Side-chain changes in a nanobody modelled against a DUF3791 domain-containing protein

The starting design is a nanobody (VHH) of 125 residues, modelled on a largely helical surface of a DUF3791 domain-containing protein from Lentisphaerota. All structures are computed, as is every judgement of whether a change helps or harms binding; nothing is measured.

Target sequence: MTQEEKKLAFISFCVEEYKTRIGAEGGKVMDFFRRNGVLDYLLENYEVLHSFGANEIIKDIECFLRNRNKSL

Starting design: QVQLQESGGGTVQPGGSLKLSCSAAPEIYSSAKFMGWFRQAPGQEREFVAGIYTSVGSTYYADSVKGRFTISRDNAMNAVYLQMNSVKAEDTAVYYCAALKLPAGRYLPDDYDYWGQGTQVTVSS

Predicted structure:
Amino acid sequence: MTQEEKKLAFISFCVEEYKTRIGAEGGKVMDFFRRNGVLDYLLENYEVLHSFGANEIIKDIECFLRNRNKSL
Amino acid sequence: QVQLQESGGGTVQPGGSLKLSCSAAPEIYSSAKFMGWFRQAPGQEREFVAGIYTSVGSTYYADSVKGRFTISRDNAMNAVYLQMNSVKAEDTAVYYCAALKLPAGRYLPDDYDYWGQGTQVTVSS
């Protein structure tokens, strides 16, 4: 897989895990991530974050959002 | 038991250089993904200076130190270093080493999980 394909797969994984955590529709989660800088954050930090387990990634996304006073 | 220990602080002339070291307990170093340096001058809040992801070596710097300070790590020694070059009077502060488990919090002191005791850096002519 190309690096771009790996990053896209990682984004999809994060959206799916977050969707499962809160019981939301994936398209709604994707739009929320896009509007609130989560996608850019995940892409910029791919090299570190893609090695994390699902629980740690979700905790990190929640920390990111909390520091910006955002919630779905 | 000491979790994070800074060393290398002292007095340095403007334009001079100083190297700070931070050694971490093995369990802290292995569990934290990001090691950082903060500084605090009297009457001010702690501010981010520099940080490094210990696994991949990616570095982050405050704009005020970019180009003058370099952070590095030695995973075998569970240590990070801050090379301070071209120091200015404004760099006078207590420098703290800190360890972070959740990267999203890397710029915010309140999000860091472990802190050292601090080491004084004084830039004086």

Numbering is sequential along each chain, not by an antibody scheme. CDR3 supplies most of the starting interface. Its Ala104 makes backbone hydrogen bonds to target Tyr41 and Asp60 and lies against Asp60, Cys63 and Phe64. Binder Leu102 rests on target Lys59 and Asp60, while binder Leu108 and Asp111 meet target Asn67. Binder Lys33 (CDR1) and Pro103 both contact target Phe52. Binder Tyr53 and Tyr60 (CDR2), along with Arg106, hydrogen-bond to target Asn45. Each variant alters only the binder and is built on the running best, initially this design.

(1) Threonine is put in place of Tyr53, which bonds to target Asn45 and contacts Val48, and valine in place of Leu102, which rests on Lys59 and Asp60. Relative to the running best, the changes greatly weaken the predicted association, and no reliable pose emerges. Both side chains are shorter and may fall short of the target.

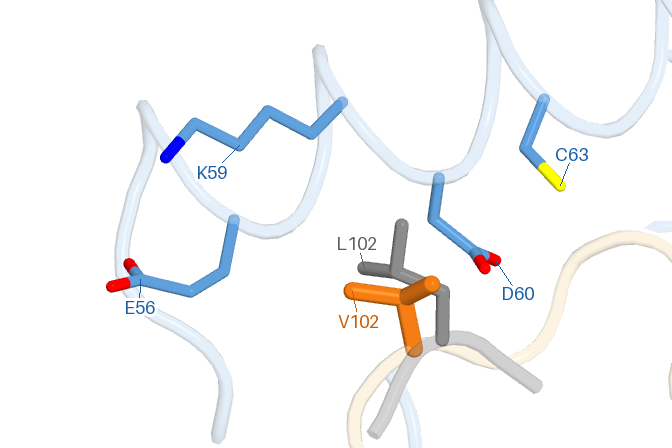
Valine (orange) in place of Leu102 (gray), laid onto the earlier pose, with target Lys59, Asp60 and Cys63 (blue). These views use one predicted model apiece and draw its polar contacts as dashes; only those that persist from model to model count as bonds in the text.

(2) Methionine replaces Lys33 and leucine replaces Pro103, both of which lie against target Phe52. The pair is predicted to be strongly unfavorable, leaving the binder's placement uncertain. Although the new residues could suit an aromatic neighbor, losing proline may loosen CDR3, and methionine gives up a positive charge near target Glu56.

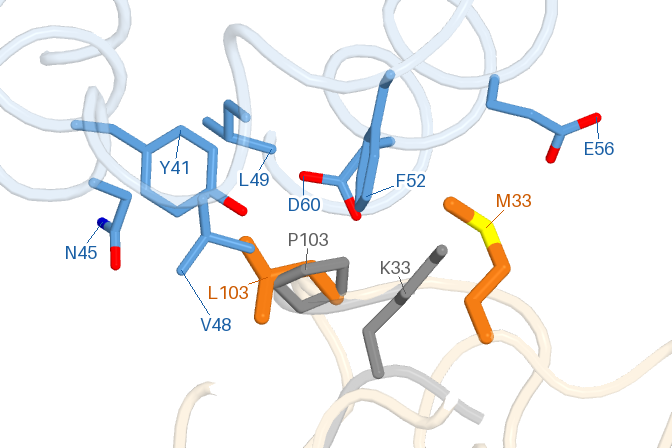
Leucine at 103 and methionine at 33, with target Leu49, Phe52 and Glu56.

(3) This variant has valine in place of Lys33 (on target Phe52), tyrosine in place of Leu102 (on Lys59 and Asp60), and tryptophan in place of Ala104 (on Asp60, Cys63 and Phe64). Its predicted interaction loses much strength against the running best and has no dependable geometry. Tryptophan is a plausible culprit, since its bulk could push the loop backbone away from its hydrogen-bond partners.

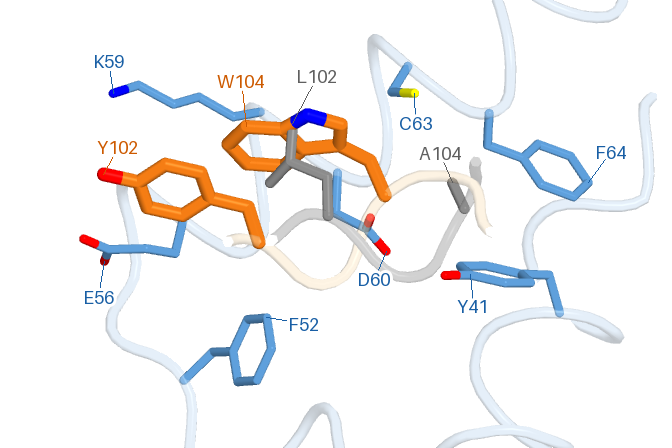
Tryptophan at 104 and tyrosine at 102, laid onto the earlier pose, with target Tyr41, Asp60 and Phe64.

(4) Arginine replaces Tyr53 (on target Asn45 and Val48), tyrosine replaces Leu102 (on Lys59 and Asp60), and asparagine replaces Asp111 (bonded to Asn67). Predicted affinity shows a steep decline from the running best, with no settled pose. Arginine may be a poor partner for nonpolar Val48, but the three effects cannot be separated.

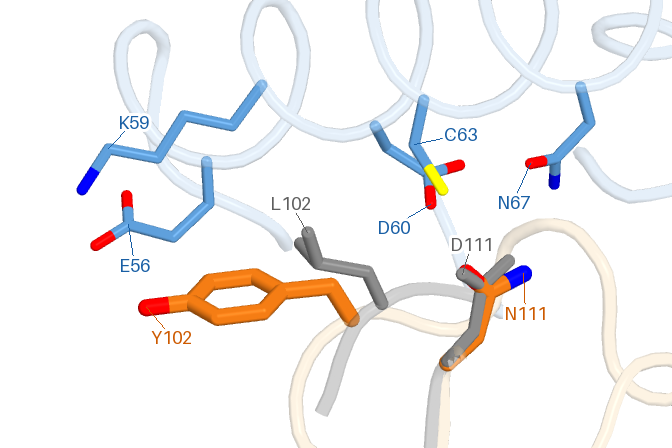
Tyrosine at 102 and asparagine at 111, laid onto the earlier pose, with target Lys59, Asp60 and Asn67.

(5) Histidine stands in place of Tyr53 (on target Asn45 and Val48), threonine in place of Val56 (grazing Glu47 and Val48), and glutamine in place of Ala104 (on Asp60, Cys63 and Phe64). The changes sharply weaken the modelled association, and the binder cannot be placed with confidence. Polar groups near Val48, or a long side chain at 104, could be responsible.

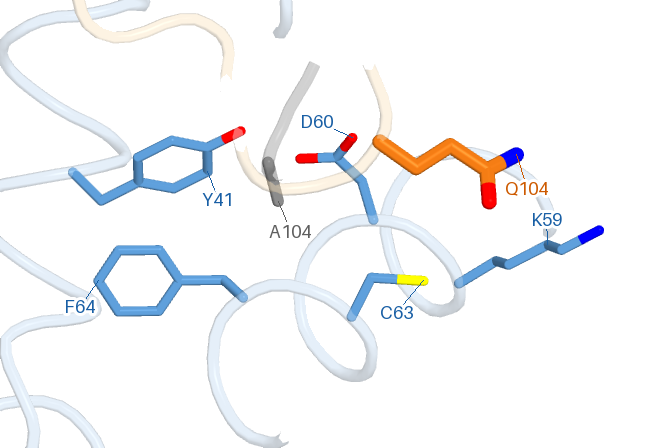
Glutamine at 104, with target Tyr41, Asp60, Cys63 and Phe64.

(6) Glycine replaces Ala104, whose backbone bonds to target Tyr41 and Asp60, and serine replaces Gly105, which only brushes Cys63 and Asn67. The prediction is strongly unfavorable and yields no trustworthy pose. Glycine removes the methyl group at 104 and adds flexibility, while serine may disfavor a backbone turn that Gly105 allows.

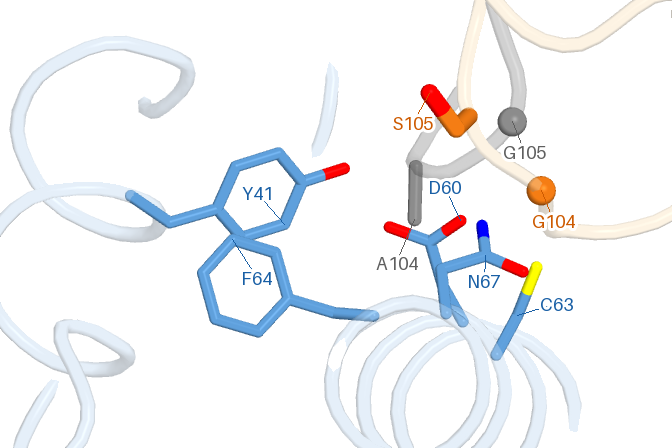
Glycine at 104 and serine at 105, laid onto the earlier pose, with target Cys63, Phe64 and Asn67.

(7) Phenylalanine is put in place of Tyr53 (on target Asn45 and Val48), isoleucine in place of Leu102 (on Lys59 and Asp60), and threonine in place of Leu108 (on Asn67). The predicted interaction gains strength, and this variant becomes the running best. Phe53 keeps the Val48 contact without the Asn45 bond, so the ring seems to matter more than the hydroxyl. Ile102 also reaches Cys63, and Thr108 hydrogen-bonds to Asn67. Elsewhere, binder Lys33 gains a salt bridge with target Glu56, and binder Pro103 meets Asp60. The gain cannot be assigned to any one change.

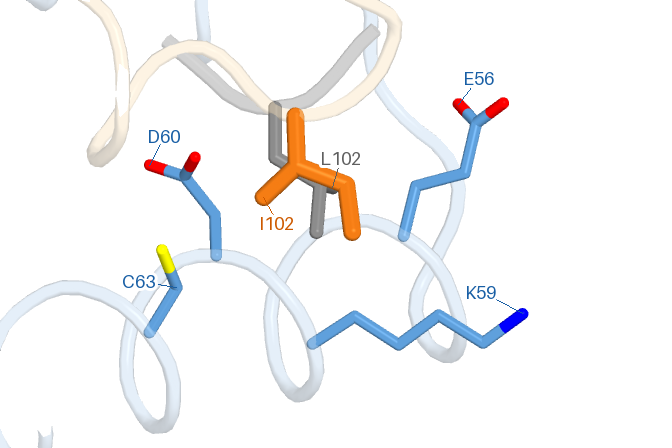
Isoleucine at 102, with target Lys59, Asp60 and Cys63.

(8) Asparagine replaces both Lys101, which has no lasting target contact, and Thr108, which bonds to target Asn67; glutamate replaces Asp111, also bonded to Asn67. Predicted affinity improves over the running best, and all three changes are carried forward. Asn101 remains out of contact, while Asn108 both bonds to and lies against Asn67. Glu111 keeps the Asn67 bond, packs against Cys63 and Asn67, and forms a salt bridge with target Arg66. Its extra methylene plausibly helps it span this polar patch.

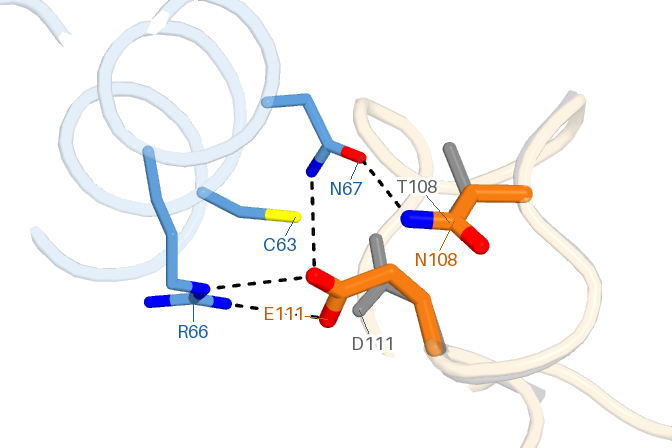
Glutamate at 111 and asparagine at 108, with target Cys63, Arg66 and Asn67.

(9) The variant has leucine in place of both Ile102 (on target Lys59, Asp60 and Cys63) and Gly105 (grazing Cys63 and Asn67), and tyrosine in place of Arg106 (bonded to Asn45). Relative to the running best, the predicted association is far weaker and lacks a reliable pose. Leucine occupied 102 in the starting design, so crowding at 105 or loss of the arginine seems likelier to be the cause.

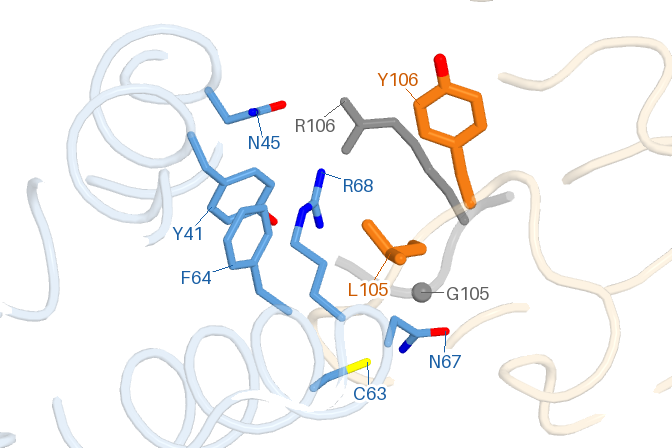
Leucine at 105 and tyrosine at 106, laid onto the earlier pose, with target Asn45, Phe64 and Asn67.

(10) Phenylalanine replaces binder Tyr60, by now only skimming target Asn45, and aspartate replaces Ala104, which nestles among Tyr41, Asp60, Cys63 and Phe64. The pair is computed to be strongly unfavorable, with no credible placement. Aspartate would bring a negative charge into a partly nonpolar site beside target Asp60, probably a greater cost than losing a peripheral hydroxyl.

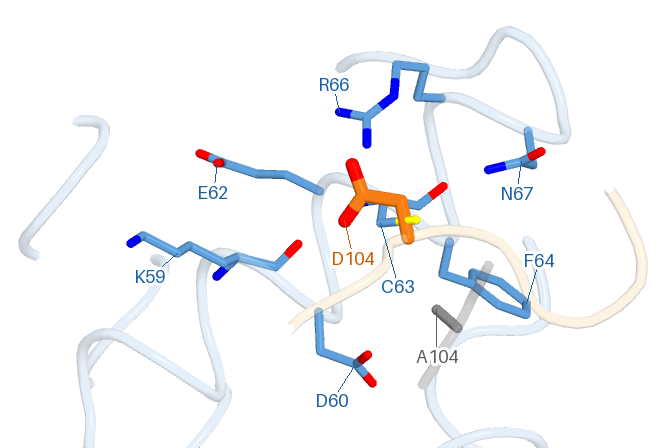
Aspartate at 104, laid onto the earlier pose, with target Asp60, Cys63 and Phe64.

(11) Arginine is put in place of Lys33, which contacts target Phe52 and pairs with Glu56, and leucine in place of Ile102, which rests on Lys59, Asp60 and Cys63. The modelled interaction gains strength, making this the running best. Both new residues keep the partners of the old, so the contacts alone do not explain the gain. Arginine's flat, charged tip may be better at meeting a ring and a carboxylate together.

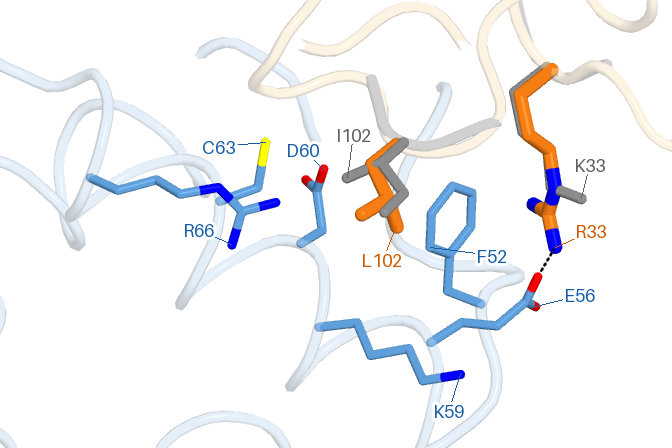
Leucine at 102 and arginine at 33, with target Phe52, Glu56, Lys59 and Asp60.

(12) Leucine replaces Ala104, in its niche among target Tyr41, Asp60, Cys63 and Phe64, and histidine replaces Tyr107, which has no persistent target contact. Predicted affinity falls far below the running best, and the pose is indeterminate. Together with the earlier variants at 104, this suggests a site fitted to a methyl group, where even a nonpolar replacement is too large.

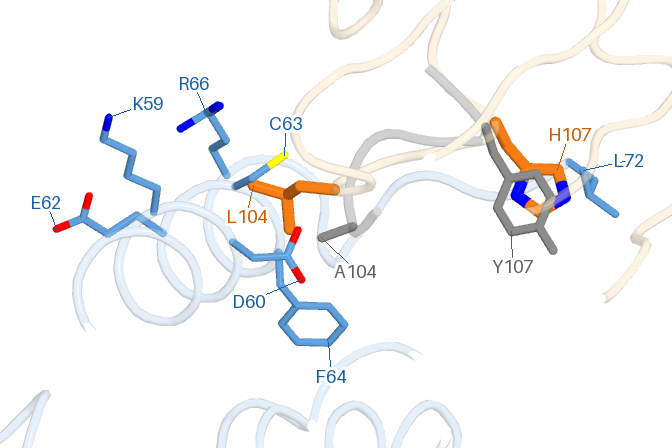
Leucine at 104 and histidine at 107, laid onto the earlier pose, with target Asp60, Cys63 and Phe64.

(13) Lysine returns in place of Arg33, which meets target Phe52 and Glu56, and threonine stands in place of Tyr107, which makes no regular contact. The changes weaken the predicted association. Lys33 keeps both partners and Thr107 gains none, but binder Pro103 loses a contact with target Leu49. The loop may sit slightly differently, through either change.

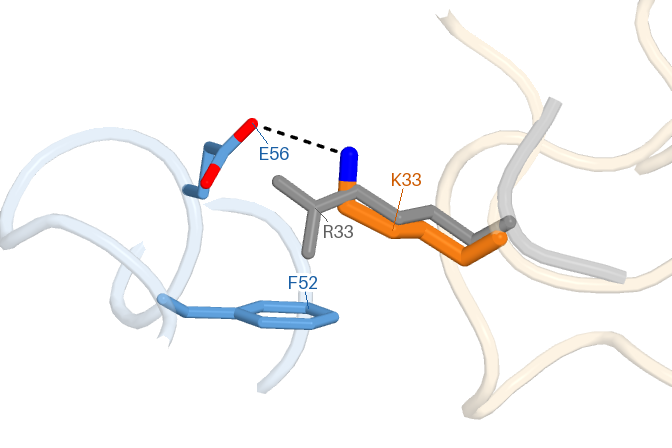
Lysine at 33, with target Phe52 and Glu56.

(14) Tyrosine replaces Leu102 (on target Lys59, Asp60 and Cys63), valine replaces Arg106 (bonded to Asn45), and glutamine replaces Glu111 (engaging Cys63, Arg66 and Asn67). The set is predicted to be highly unfavorable, and no convincing pose results. Valine's side chain cannot bond to Asn45, and neutral glutamine cannot form a salt bridge with Arg66; either loss may contribute.

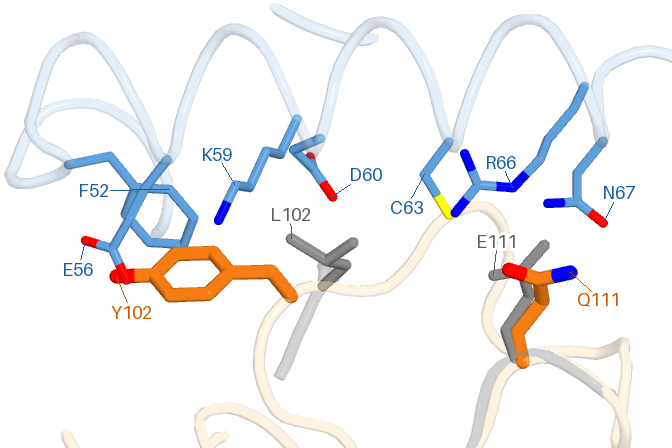
Tyrosine at 102 and glutamine at 111, laid onto the earlier pose, with target Lys59, Asp60 and Arg66.

(15) This variant has tryptophan in place of Leu102 (on target Lys59, Asp60 and Cys63), isoleucine in place of Pro103 (on Leu49, Phe52 and Asp60), and glutamine in place of Tyr107 (no sustained contact). Its computed interaction loses much strength, and its position is unresolved. Added bulk and the loss of proline's rigidity may disturb the backbone leading into Ala104.

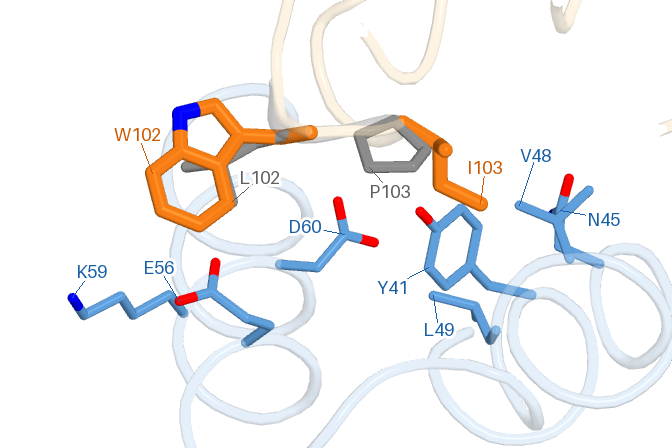
Isoleucine at 103 and tryptophan at 102, with target Leu49, Lys59 and Asp60.

(16) Glycine replaces Arg33 (on target Phe52 and Glu56), serine replaces Pro103 (on Leu49, Phe52 and Asp60), and glutamine replaces Arg106 (bonded to Asn45). Predicted affinity declines sharply from the running best, without a dependable pose. Stripping both the cover over Phe52 and the charge facing Glu56 is a likely reason.

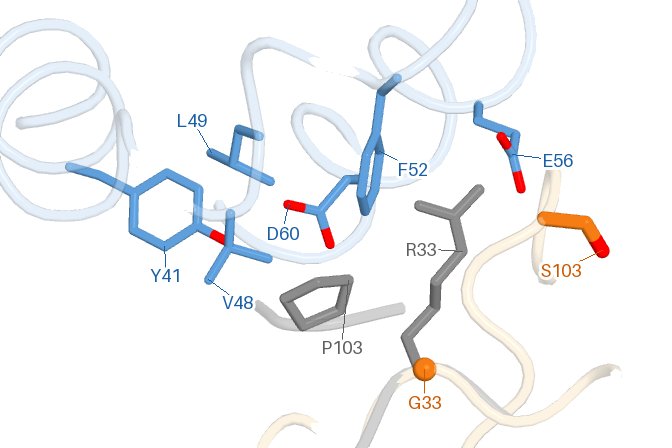
Serine at 103 and glycine at 33, laid onto the earlier pose, with target Leu49, Phe52 and Glu56.

(17) Histidine is put in place of Tyr107, which has no stable target partner, and isoleucine in place of Asn108, which bonds to target Asn67. The changes greatly weaken the predicted association and leave the placement in doubt. Isoleucine cannot make that side-chain bond, but neither could the starting leucine, so the explanation is incomplete. Tyr107 may help support the loop's shape.

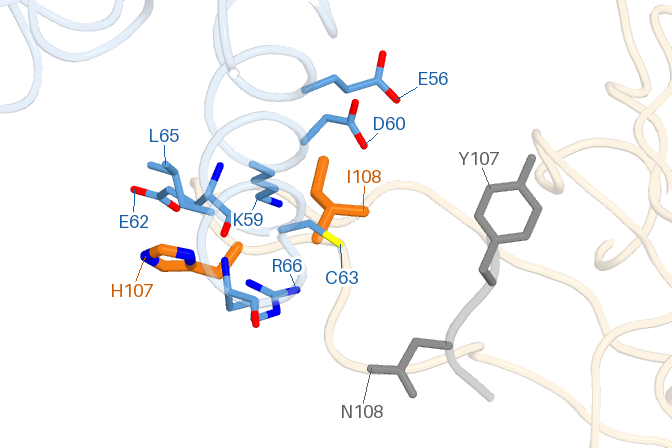
Histidine at 107 and isoleucine at 108, laid onto the earlier pose, with target Glu62, Cys63 and Arg66.

(18) Alanine replaces Phe53, which lies against target Val48, and proline replaces Leu102, which covers Lys59, Asp60 and Cys63. The prediction is strongly unfavorable, with no well-defined pose. Both changes remove nonpolar surface, and proline may also distort CDR3.

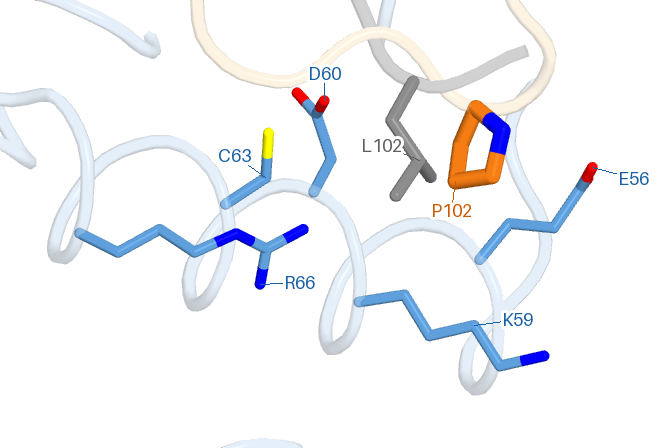
Proline at 102, laid onto the earlier pose, with target Lys59, Asp60 and Cys63.

(19) The variant has lysine in place of Arg33 (on target Phe52 and Glu56), tyrosine in place of Leu102 (on Lys59, Asp60 and Cys63), and aspartate in place of Glu111 (on Cys63, Arg66 and Asn67). The predicted interaction loses much strength against the running best, although a pose is retained. Lys33 contacts Phe52 but lacks the Glu56 salt bridge. Tyr102 stays on Lys59 and Asp60, and Asp111 still engages Arg66 and Asn67, but neither reaches Cys63. Binder Pro103 also loses Leu49. Tyrosine can thus be accommodated at 102, and the decline may reflect several small losses together.

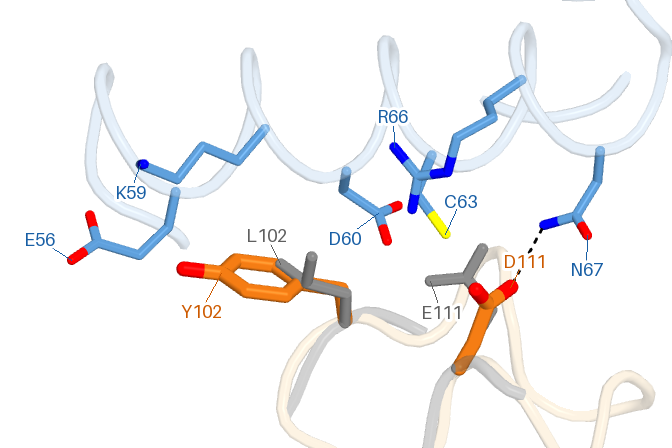
Tyrosine at 102 and aspartate at 111, with target Lys59, Asp60, Cys63 and Arg66.

The best design overall is variant 11. It is predicted to bind far better than the starting design, with a confidently modelled interface. It differs from the start at Arg33, Phe53, Asn101, Asn108 and Glu111, position 102 having returned to leucine.

Final design: QVQLQESGGGTVQPGGSLKLSCSAAPEIYSSARFMGWFRQAPGQEREFVAGIFTSVGSTYYADSVKGRFTISRDNAMNAVYLQMNSVKAEDTAVYYCAALNLPAGRYNPDEYDYWGQGTQVTVSS

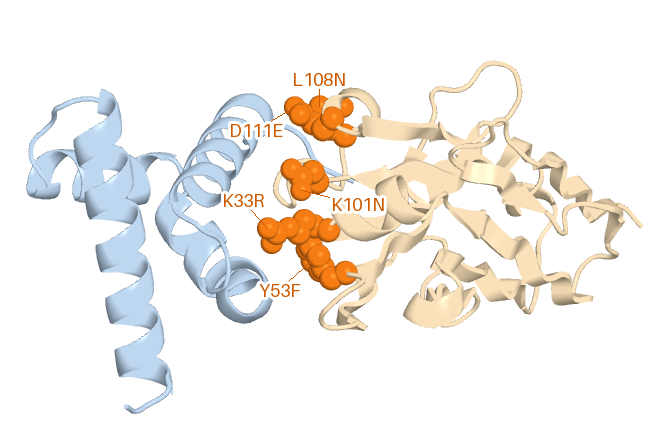
The whole final complex, with the target pale blue, the binder pale orange and side chains that differ from the start as orange spheres.

The predictions favor a binder that holds its CDR3 backbone against target Tyr41 and Asp60, with alanine at 104 beside Cys63 and Phe64. Around it they favor leucine or isoleucine at 102, over Lys59, Asp60 and Cys63, and proline at 103, against Leu49 and Phe52. A phenyl ring at 53 suits target Val48. The flanking partners are polar: arginine at 33 for Phe52 and Glu56, arginine at 106 for Asn45, a small hydrogen-bonding residue at 108 for Asn67, and glutamate at 111 for Arg66 and Asn67.

The predictions disfavor resizing Ala104, replacing Pro103, Gly105 or Arg106, placing an aromatic or shorter residue at 102, and removing the charge at 33 or 111. Variants that replace Tyr107 also fare worse, despite its lack of steady contact. Because every variant combines changes, these preferences are inferences and none is established for a single position alone.